The target was ribonuclease VapC from Alphaproteobacteria.

Target sequence: MTRAEPLFLFDSNSCIYLINGTSLTLAARVEACDEGSIVTSAIAYAEVMIGARRQEVVEQASRLFGIIRPLPFDDAAAISYTSLPFRRGSFDRLIAAHAVSLGLTLVTNNECDFADIPGLRVENWTR

Starting minibinder sequence: MSKKELEELIEEVAEENFSGIKAFILSQAIRKVVAEHLGLKNPANLSKQLGEEGIVEKKELIKKIKKRLRGVPKANKSAFERVEELERIIEN

The predicted pose of the binder on its target:
């Protein structure tokens, strides 16, 4: 039986919005998606979990990441990163490179930050 | 009810209706109802905010959870039965 293929890669803020339940629009869009179509990056996982420990919401964050699987940031993702237009280093750019390497649509509320990346589809599910 | 039992109730109700991300979304909606009922600010960390006392007015909370469930499209019957079962336990 073939698993559904991922379509969307969530950035850190999109994961945080789900964990905290702070965007009804995002939640509605997620609810409409097929099971397994949403993933994230191990980079986003790391960033979110650091914050989750400080805010004492690790249990809910861990539950989300059991559903929206963090994918390993591998050599293909690293190669994609070297091909992006250079910007000051940030986790956002690594996550975007990860989406590029997988051919996935990046879901973020900061779509303007990625307008310089040709071939990357970007969607904002908070609007 | 205890802090741990509250968290478990929320997850059980959500998972009896849906699985995966849909259950997570319903769980978050129920947590918002609970946080509002108890005057808590963060739905994602209910048990941490309740402290040792943790005395929860069960009847009113269950009524609000049932109201929220009625607003969920295609909520299944077993979630309502689970909440009704807890209501009976609380009243006895």
């Amino acid at each position: 039986m073939t698993r559904a293929e991922p379509l969307f890669l969530f950035d850190s803020n999109s994961c945080i919005y789900l964990i905290n339940g702070t965007s009804l629009t995002l939640a509605a869009r997620v609810e409409a998606c097929d099971e397994g179509s949403i993933v994230t990056s191990a980079i986003a996982y790391a960033e979110v979990m650091i914050g989750a420990r400080r805010q004492e919401v690790v249990e809910q964050a861990s539950r989300l990441f059991g559903i929206i699987r963090p994918l390993p940031f591998d050599d293909a993702a690293a190669i994609s990163y070297t091909s992006l237009p250079f910007r000051r280093g940030s986790f956002d750019r690594l996550i975007a490179a990860h989406a590029v390497s997988l051919g996935l649509t990046l879901v973020t509320n900061n779509e303007c930050d990625f307008a310089d990346i040709p071939g990357l589809r970007v969607e904002n599910w908070t609007r | 009810m205890s802090k741990k039992e509250l968290e478990e109730l929320i997850e059980e109700v959500a998972e009896e209706n849906f699985s995966g991300i849909k259950a997570f979304i319903l769980s978050q909606a129920i947590r918002k109802v609970v946080a509002e009922h108890l005057g808590l600010k963060n739905p994602a960390n209910l048990s941490k905010q309740l402290g040792e006392e943790g005395i929860v007015e069960k009847k009113e909370l269950i009524k609000k959870i049932k109201k929220r469930l009625r607003g969920v499209p295609k909520a299944n019957k077993s979630a309502f039965e689970r909440v009704e079962e807890l209501e009976r336990i609380i009243e006895n």

Nothing was measured experimentally; all structures and binding effects were predicted by computation.

## Design 1: I21V, I25K

Two isoleucines in binder helix 2 were replaced. Ile21 had packed against target Val30, Ile67 and Ile68, and Ile25 against target Ala27, Val30 and Glu31. The prediction read as a loss in affinity, so the starting design remained the current lead. No reliable bound pose emerged. A shorter side chain and a charged one probably covered this largely nonpolar surface less well.

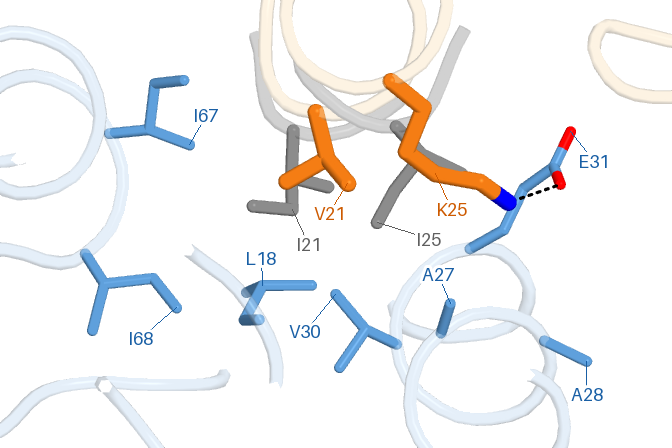
I21V and I25K near target Ala27, Val30, Glu31, Ile67 and Ile68, with old side chains gray, new ones orange and target residues blue. Dashes in these pictures mark polar contacts in a single prediction; the description keeps to bonds found in a majority of the models.

## Design 2: E7I, N42Y

Binder Glu7, in helix 1, had no steady target contact, and loop residue Asn42 only grazed target Gln55 and Val57. Set against the current lead, the variant was indistinguishable in predicted binding and was not kept. Neither new residue held a contact, and binder Glu11 stopped packing against target Arg63. Both replaced positions seemed peripheral.

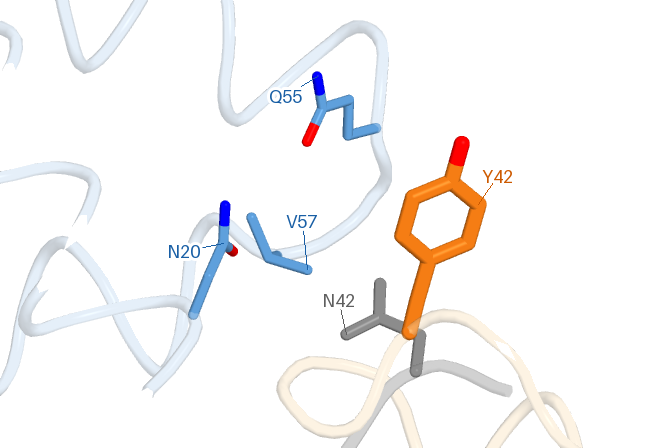
N42Y with target Asn20, Gln55 and Val57.

## Design 3: F24M, Q28H

In binder helix 2, Phe24 had nestled among target Leu18, Ile19, Arg63, Leu64 and Ile67, while Gln28 hydrogen-bonded to the backbone of target Ile19. The variant showed a large loss in computed affinity and was dropped. It could not be placed confidently. Methionine may have filled the hydrophobic patch less well than a flat ring, and histidine may have missed the hydrogen bond.

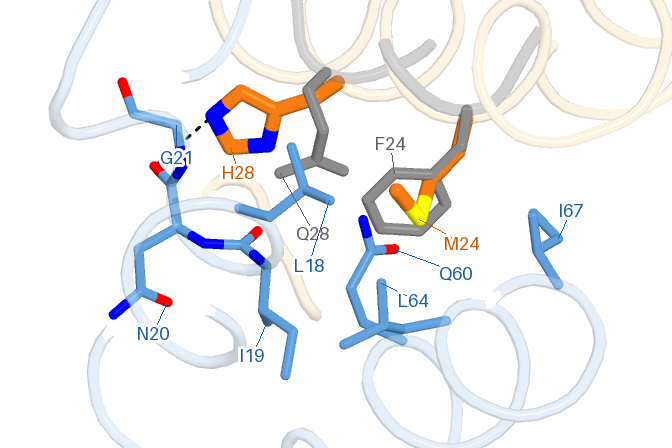
F24M and Q28H with target Leu18, Ile19, Gln60, Leu64 and Ile67.

## Design 4: E7R, I25E

Arginine replaced the binder's noncontacting Glu7, and glutamate replaced Ile25, which had rested on target Ala27, Val30 and Glu31. The predicted change in binding was a decrease, and the current lead stood. The pose was uncertain, but I25E would have put a negative charge against nonpolar residues and beside target Glu31, a plausible penalty.

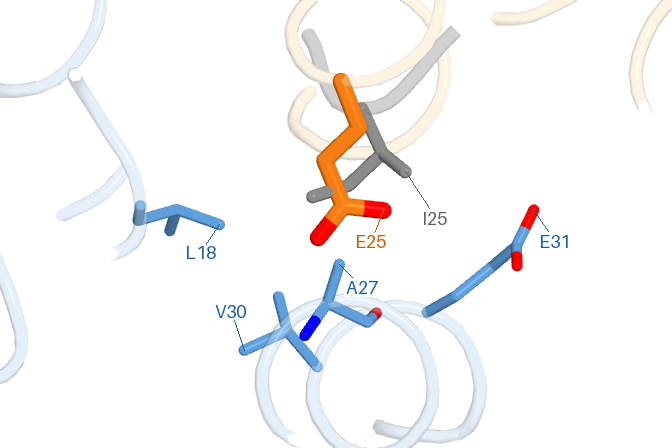
I25E with target Leu18, Ala27, Val30 and Glu31.

## Design 5: R31A, K48F

Binder Arg31, in helix 2, had sat near the like charge of target Arg63, and loop residue Lys48 had packed against target Glu56 and formed a salt bridge with it. With both replacements, the binder was expected to underperform the current lead and was set aside. No dependable complex was obtained. Losing the lysine's contacts may have outweighed any relief of repulsion, though the effects were not separated.

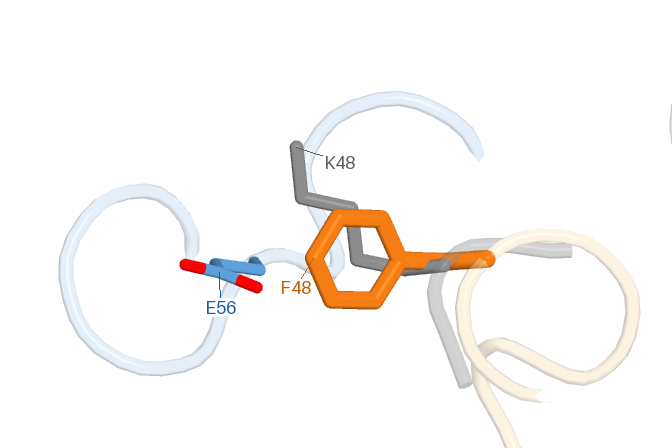
K48F with target Glu56.

## Design 6: F24N, K48I

Binder Phe24 had filled the patch around target Leu18, Ile19 and Leu64, and binder Lys48 had paired with target Glu56. The prediction pointed to a large loss in affinity, and neither replacement was kept. The binding mode was unresolved. Small, polar asparagine was probably a poor substitute for the ring, and isoleucine could not form a salt bridge.

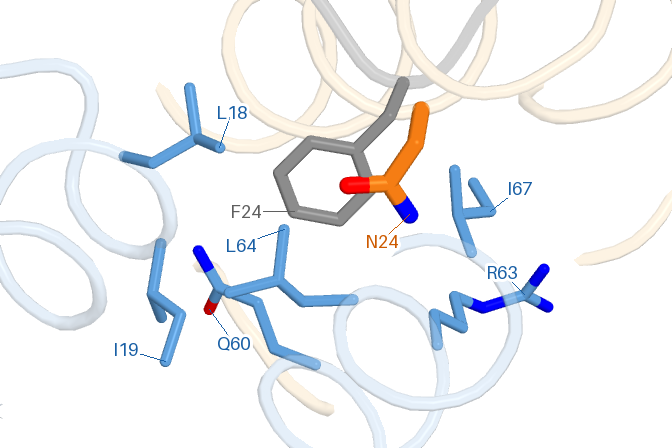
F24N with target Leu18, Ile19, Arg63, Leu64 and Ile67.

## Design 7: F24Q, A44T

Glutamine replaced binder Phe24 on the hydrophobic patch, and threonine replaced loop residue Ala44, which had lain against target Val57 and Gln60. Compared with the current lead, modelled binding was far inferior, and the variant was discarded. No clear pose was found. A polar amide among nonpolar side chains was again a likely cause, with threonine's share unknown.

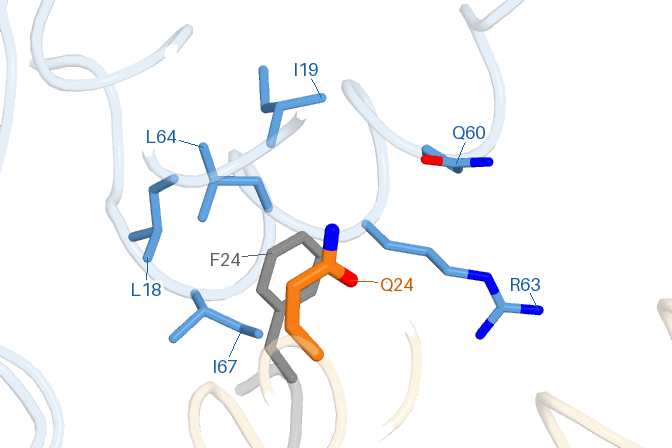
F24Q with target Leu18, Ile19, Arg63, Leu64 and Ile67.

## Design 8: S19Y, A44H

Two binder loop residues were enlarged: Ser19, which had brushed target Glu35, and Ala44, which had packed against target Val57 and Gln60. The variant registered a loss in predicted affinity and was not retained. Its placement was unreliable, but histidine may have been too bulky for the space alanine occupied.

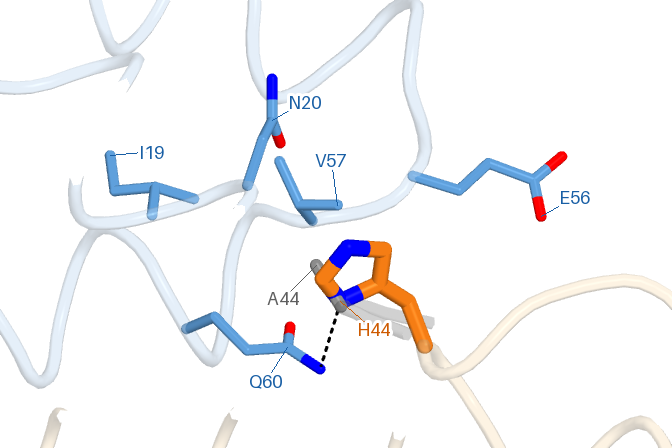
A44H with target Glu56, Val57 and Gln60.

## Design 9: F24Y, I25P

Binder Phe24 and Ile25 had together covered a surface including target Leu18, Ile19, Ala27, Val30 and Leu64. The computed effect on binding was a decrease, leaving the current lead in place. There was no trustworthy pose to inspect. Tyrosine kept the ring but may have buried a hydroxyl, and proline, lacking a backbone NH, may have distorted helix 2.

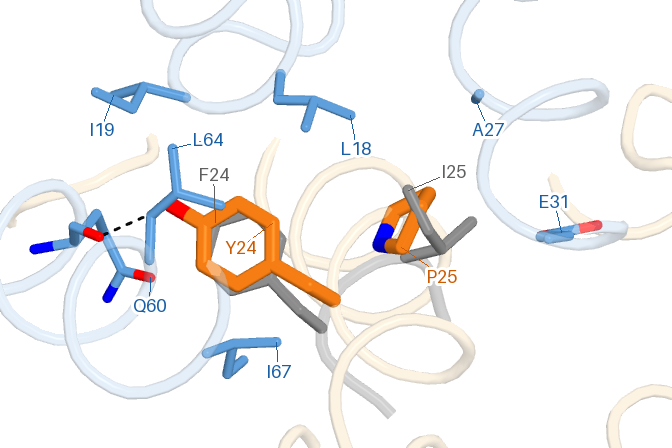
F24Y and I25P with target Leu18, Ile19, Ala27, Glu31 and Leu64.

## Design 10: I21T, R31H, K32T

Along binder helix 2, Ile21 had touched target Val30, Ile67 and Ile68, Arg31 had neighboured target Arg63, and Lys32 had hydrogen-bonded to the backbone of target Gly21. Carrying all three replacements, the binder was predicted to fall short of the current lead, which stayed. The complex was poorly defined. Threonine's smaller, more polar side chain at position 21 was one plausible cost.

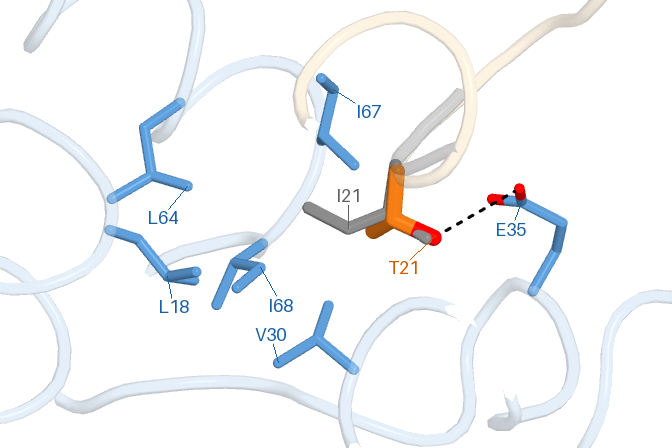
I21T with target Val30, Leu64, Ile67 and Ile68.

## Design 11: F24Q, R31E, K32Q

This design replaced binder Phe24 on the hydrophobic patch, Arg31 near target Arg63, and Lys32 at the backbone of target Gly21. The modelling suggested a large loss in affinity, and nothing was carried forward. No convincing pose resulted. Glutamate could in principle have attracted target Arg63, but any such benefit apparently failed to offset losing the aromatic ring.

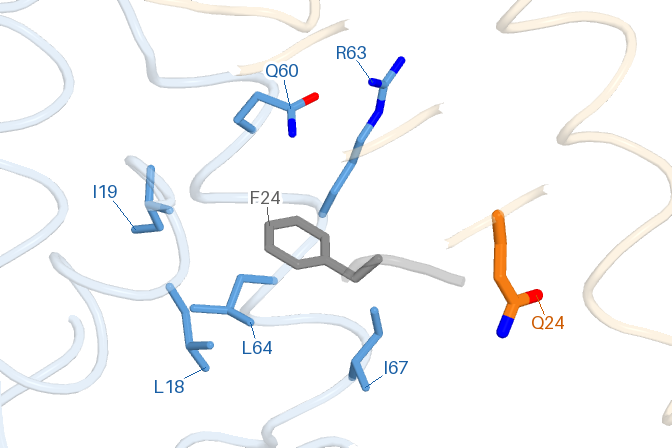
F24Q, laid onto the earlier design's pose, with target Leu18, Ile19, Arg63, Leu64 and Ile67.

## Design 12: K22R, V83F

Binder Lys22, in helix 2, had leaned on target Glu31, while Val83, in helix 4, had no lasting target contact. Against the current lead, predicted binding was superior, and this variant took its place.

Binder Arg22 kept the packing and added a hydrogen bond to the backbone of target Glu31, whereas Phe83 made no steady contact. Binder Gln28 gained a hydrogen bond to the backbone of target Leu18, and binder Lys48 lost its salt bridge to target Glu56. Arginine's reach and extra hydrogen-bond donors may have helped, but neither replacement was tested alone.

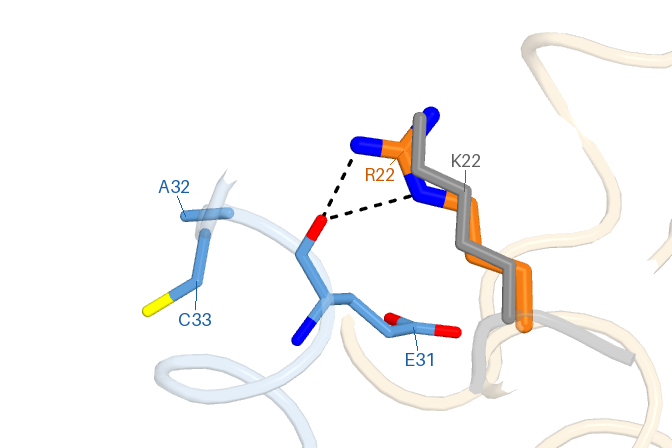
K22R with target Glu31, Ala32 and Cys33.

## Design 13: G20Y, I21N, K32H

Binder loop residue Gly20 had skimmed target Glu35 and Ile67, Ile21 had covered target Val30, Ile67 and Ile68, and Lys32 had packed against and hydrogen-bonded to target Gly21. The variant gave a large loss in modelled affinity and was rejected. Its position on the target was unclear. Asparagine probably removed hydrophobic packing, and tyrosine may have strained the loop.

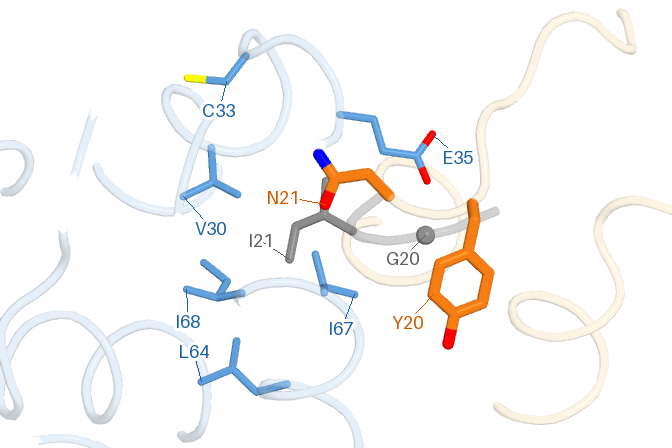
I21N and G20Y with target Val30, Glu35, Ile67 and Ile68.

## Design 14: S27M, K58A

Binder Ser27, in helix 2, had only lightly touched target Gln60, and Lys58, in helix 3, had no steady contact. The predicted change in binding was a large increase, and the variant became the current lead.

Binder Met27 packed against target Arg63, while Ala58 held no contact. Binder Glu15 gained a salt bridge to target Arg63, binder Ala44 a backbone hydrogen bond to target Gln60, and binder Ala79 packing against target Ala27. Binder Gln28 lost its bond to target Leu18, and binder Lys32 let go of target Gly21. Flexible methionine plausibly reached the aliphatic part of the arginine where serine could not, though K58A may also have contributed.

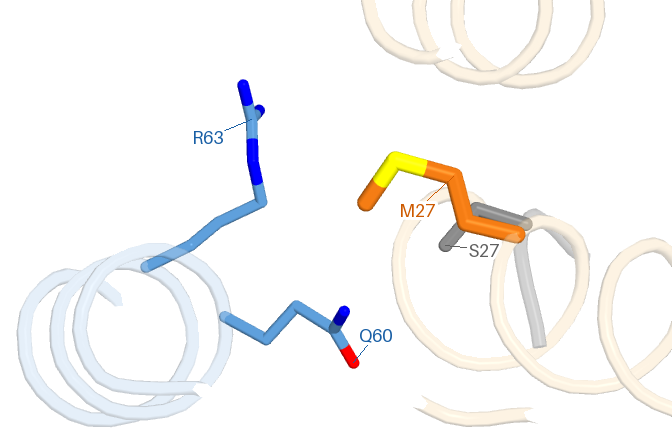
S27M with target Gln60 and Arg63.

## Design 15: Q28L, S78K

Binder Gln28 had hydrogen-bonded to target Gln60 and the backbone of target Ile19, and loop residue Ser78 had grazed target Glu31. With these replacements, the binder was expected to bind less well than the current lead and was not kept.

Binder Leu28 packed against target Gly21, and Lys78 remained marginal. Binder Lys32 regained its bond to target Gly21 and touched target Leu24, and binder Asn45 met target Val57. However, binder Ile25, Ala79 and Phe80 lost packing against target Val30, Ala27 and Leu24, respectively. The new contacts probably did not repay these losses and glutamine's hydrogen bonds.

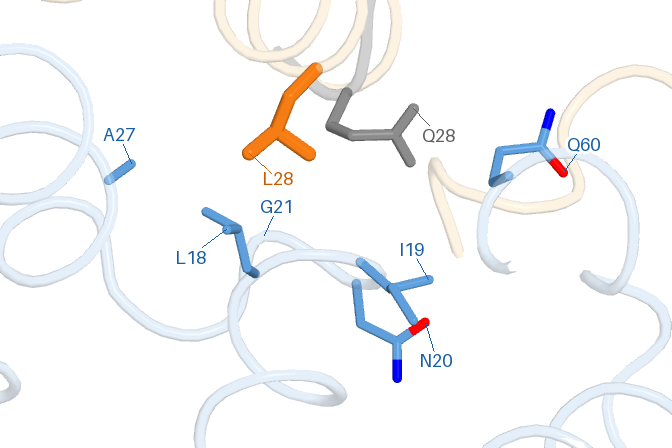
Q28L with target Ile19, Gly21 and Gln60.

## Design 16: E15K, I25P

Binder Glu15, in helix 1, had formed a salt bridge with target Arg63, and binder Ile25 had sat on target Ala27, Val30 and Glu31. The prediction read as a large loss in affinity, so the current lead held. No pose was credible. Charge reversal probably turned attraction into repulsion, while proline again risked disrupting helix 2.

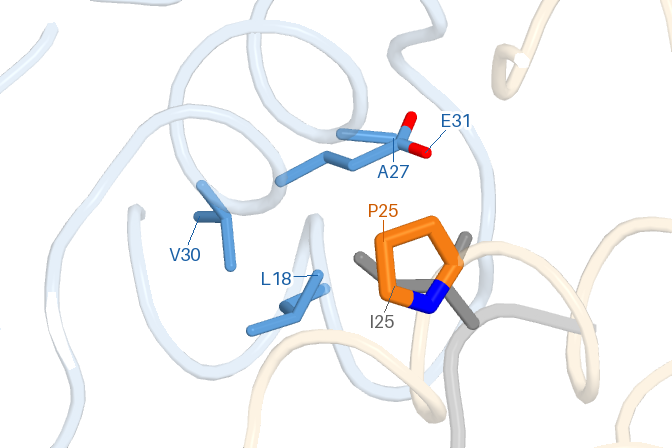
I25P with target Leu18, Ala27, Val30 and Glu31.

## Design 17: A29M, N42E, I90V

Binder Ala29 in helix 2 and Ile90 in helix 4 had no steady contacts, and loop residue Asn42 had just reached target Gln55. Set beside the current lead, the variant was superior in computed binding and replaced it.

Binder Met29 only brushed target Leu24, and Glu42 and Val90 held no contacts. Binder Ile21 regained packing against target Ile68, while binder Ala79 lost a backbone hydrogen bond to target Glu31. These small shifts did not clearly explain the gain.

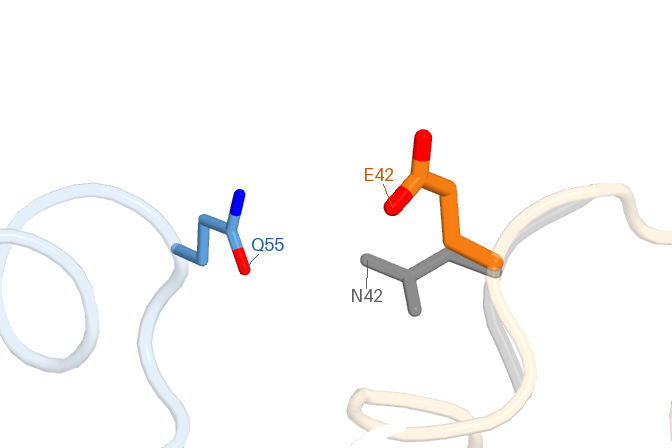
N42E with target Gln55.

## Design 18: G20D, M27F, R82L

Binder Gly20 had skimmed target Ile67, Met27 had packed against target Arg63, and Arg82, in helix 4, had formed a salt bridge with target Glu31. The variant showed a large loss in predicted affinity and was dropped.

Binder Asp20 grazed target Glu35 and Ile67, Phe27 packed against target Gln60 instead of Arg63, and Leu82 made no steady contact. The missing salt bridge, the shifted packing and an acid near target Glu35 could each have contributed.

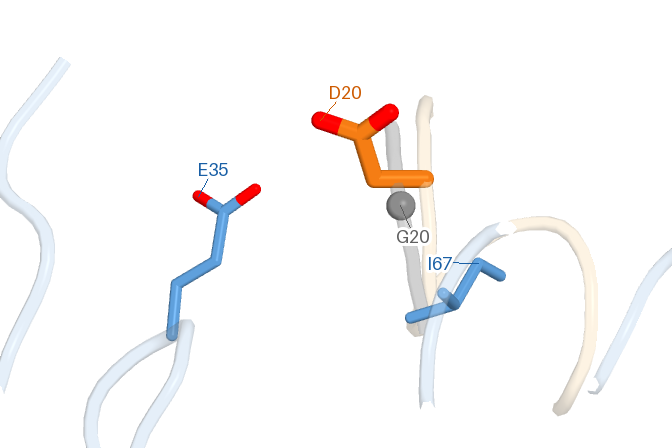
G20D with target Glu35 and Ile67.

## The resulting binder

Design 17 was the best overall and was predicted to bind far better than the start. It carried K22R, S27M, A29M, N42E, K58A, V83F and I90V.

Final sequence: MSKKELEELIEEVAEENFSGIRAFILMQMIRKVVAEHLGLKEPANLSKQLGEEGIVEAKELIKKIKKRLRGVPKANKSAFERFEELERIVEN

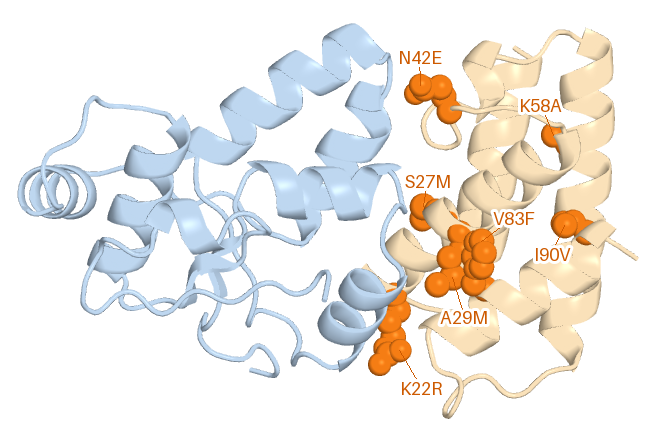
The whole final complex, with the target pale blue, the binder pale orange and side chains that differ from the start as orange spheres.

## What the target wanted

The predictions favored a hydrophobic face on binder helix 2: phenylalanine at 24 against target Leu18, Ile19, Leu64 and Ile67, flanked by isoleucines at 21 and 25 around target Val30. On the same helix, they favored methionine at 27 against target Arg63, arginine at 22 bonding to the backbone of target Glu31, and glutamine at 28 bonding to target Ile19 and Gln60.

Around that core, the favored design paired binder Glu11 and Glu15 with target Arg63, and binder Arg82 with target Glu31. Binder Ala79, Phe80 and Phe83 covered the target helix around Leu24 and Ala28. In the binder loop, a small Ala44 met target Gln60, and Lys48 rested on target Glu56.

Because replacements always came in groups, lessons for single positions remained inferences. The clearest was to keep binder Phe24, since every design with a nonaromatic residue there suffered a large predicted loss. The predictions also disfavored smaller or polar residues at binder position 21, charge or proline at 25, loss of glutamine at 28, added bulk at 44, nonpolar residues at 48, and removal of the complementary charges at 15 and 82.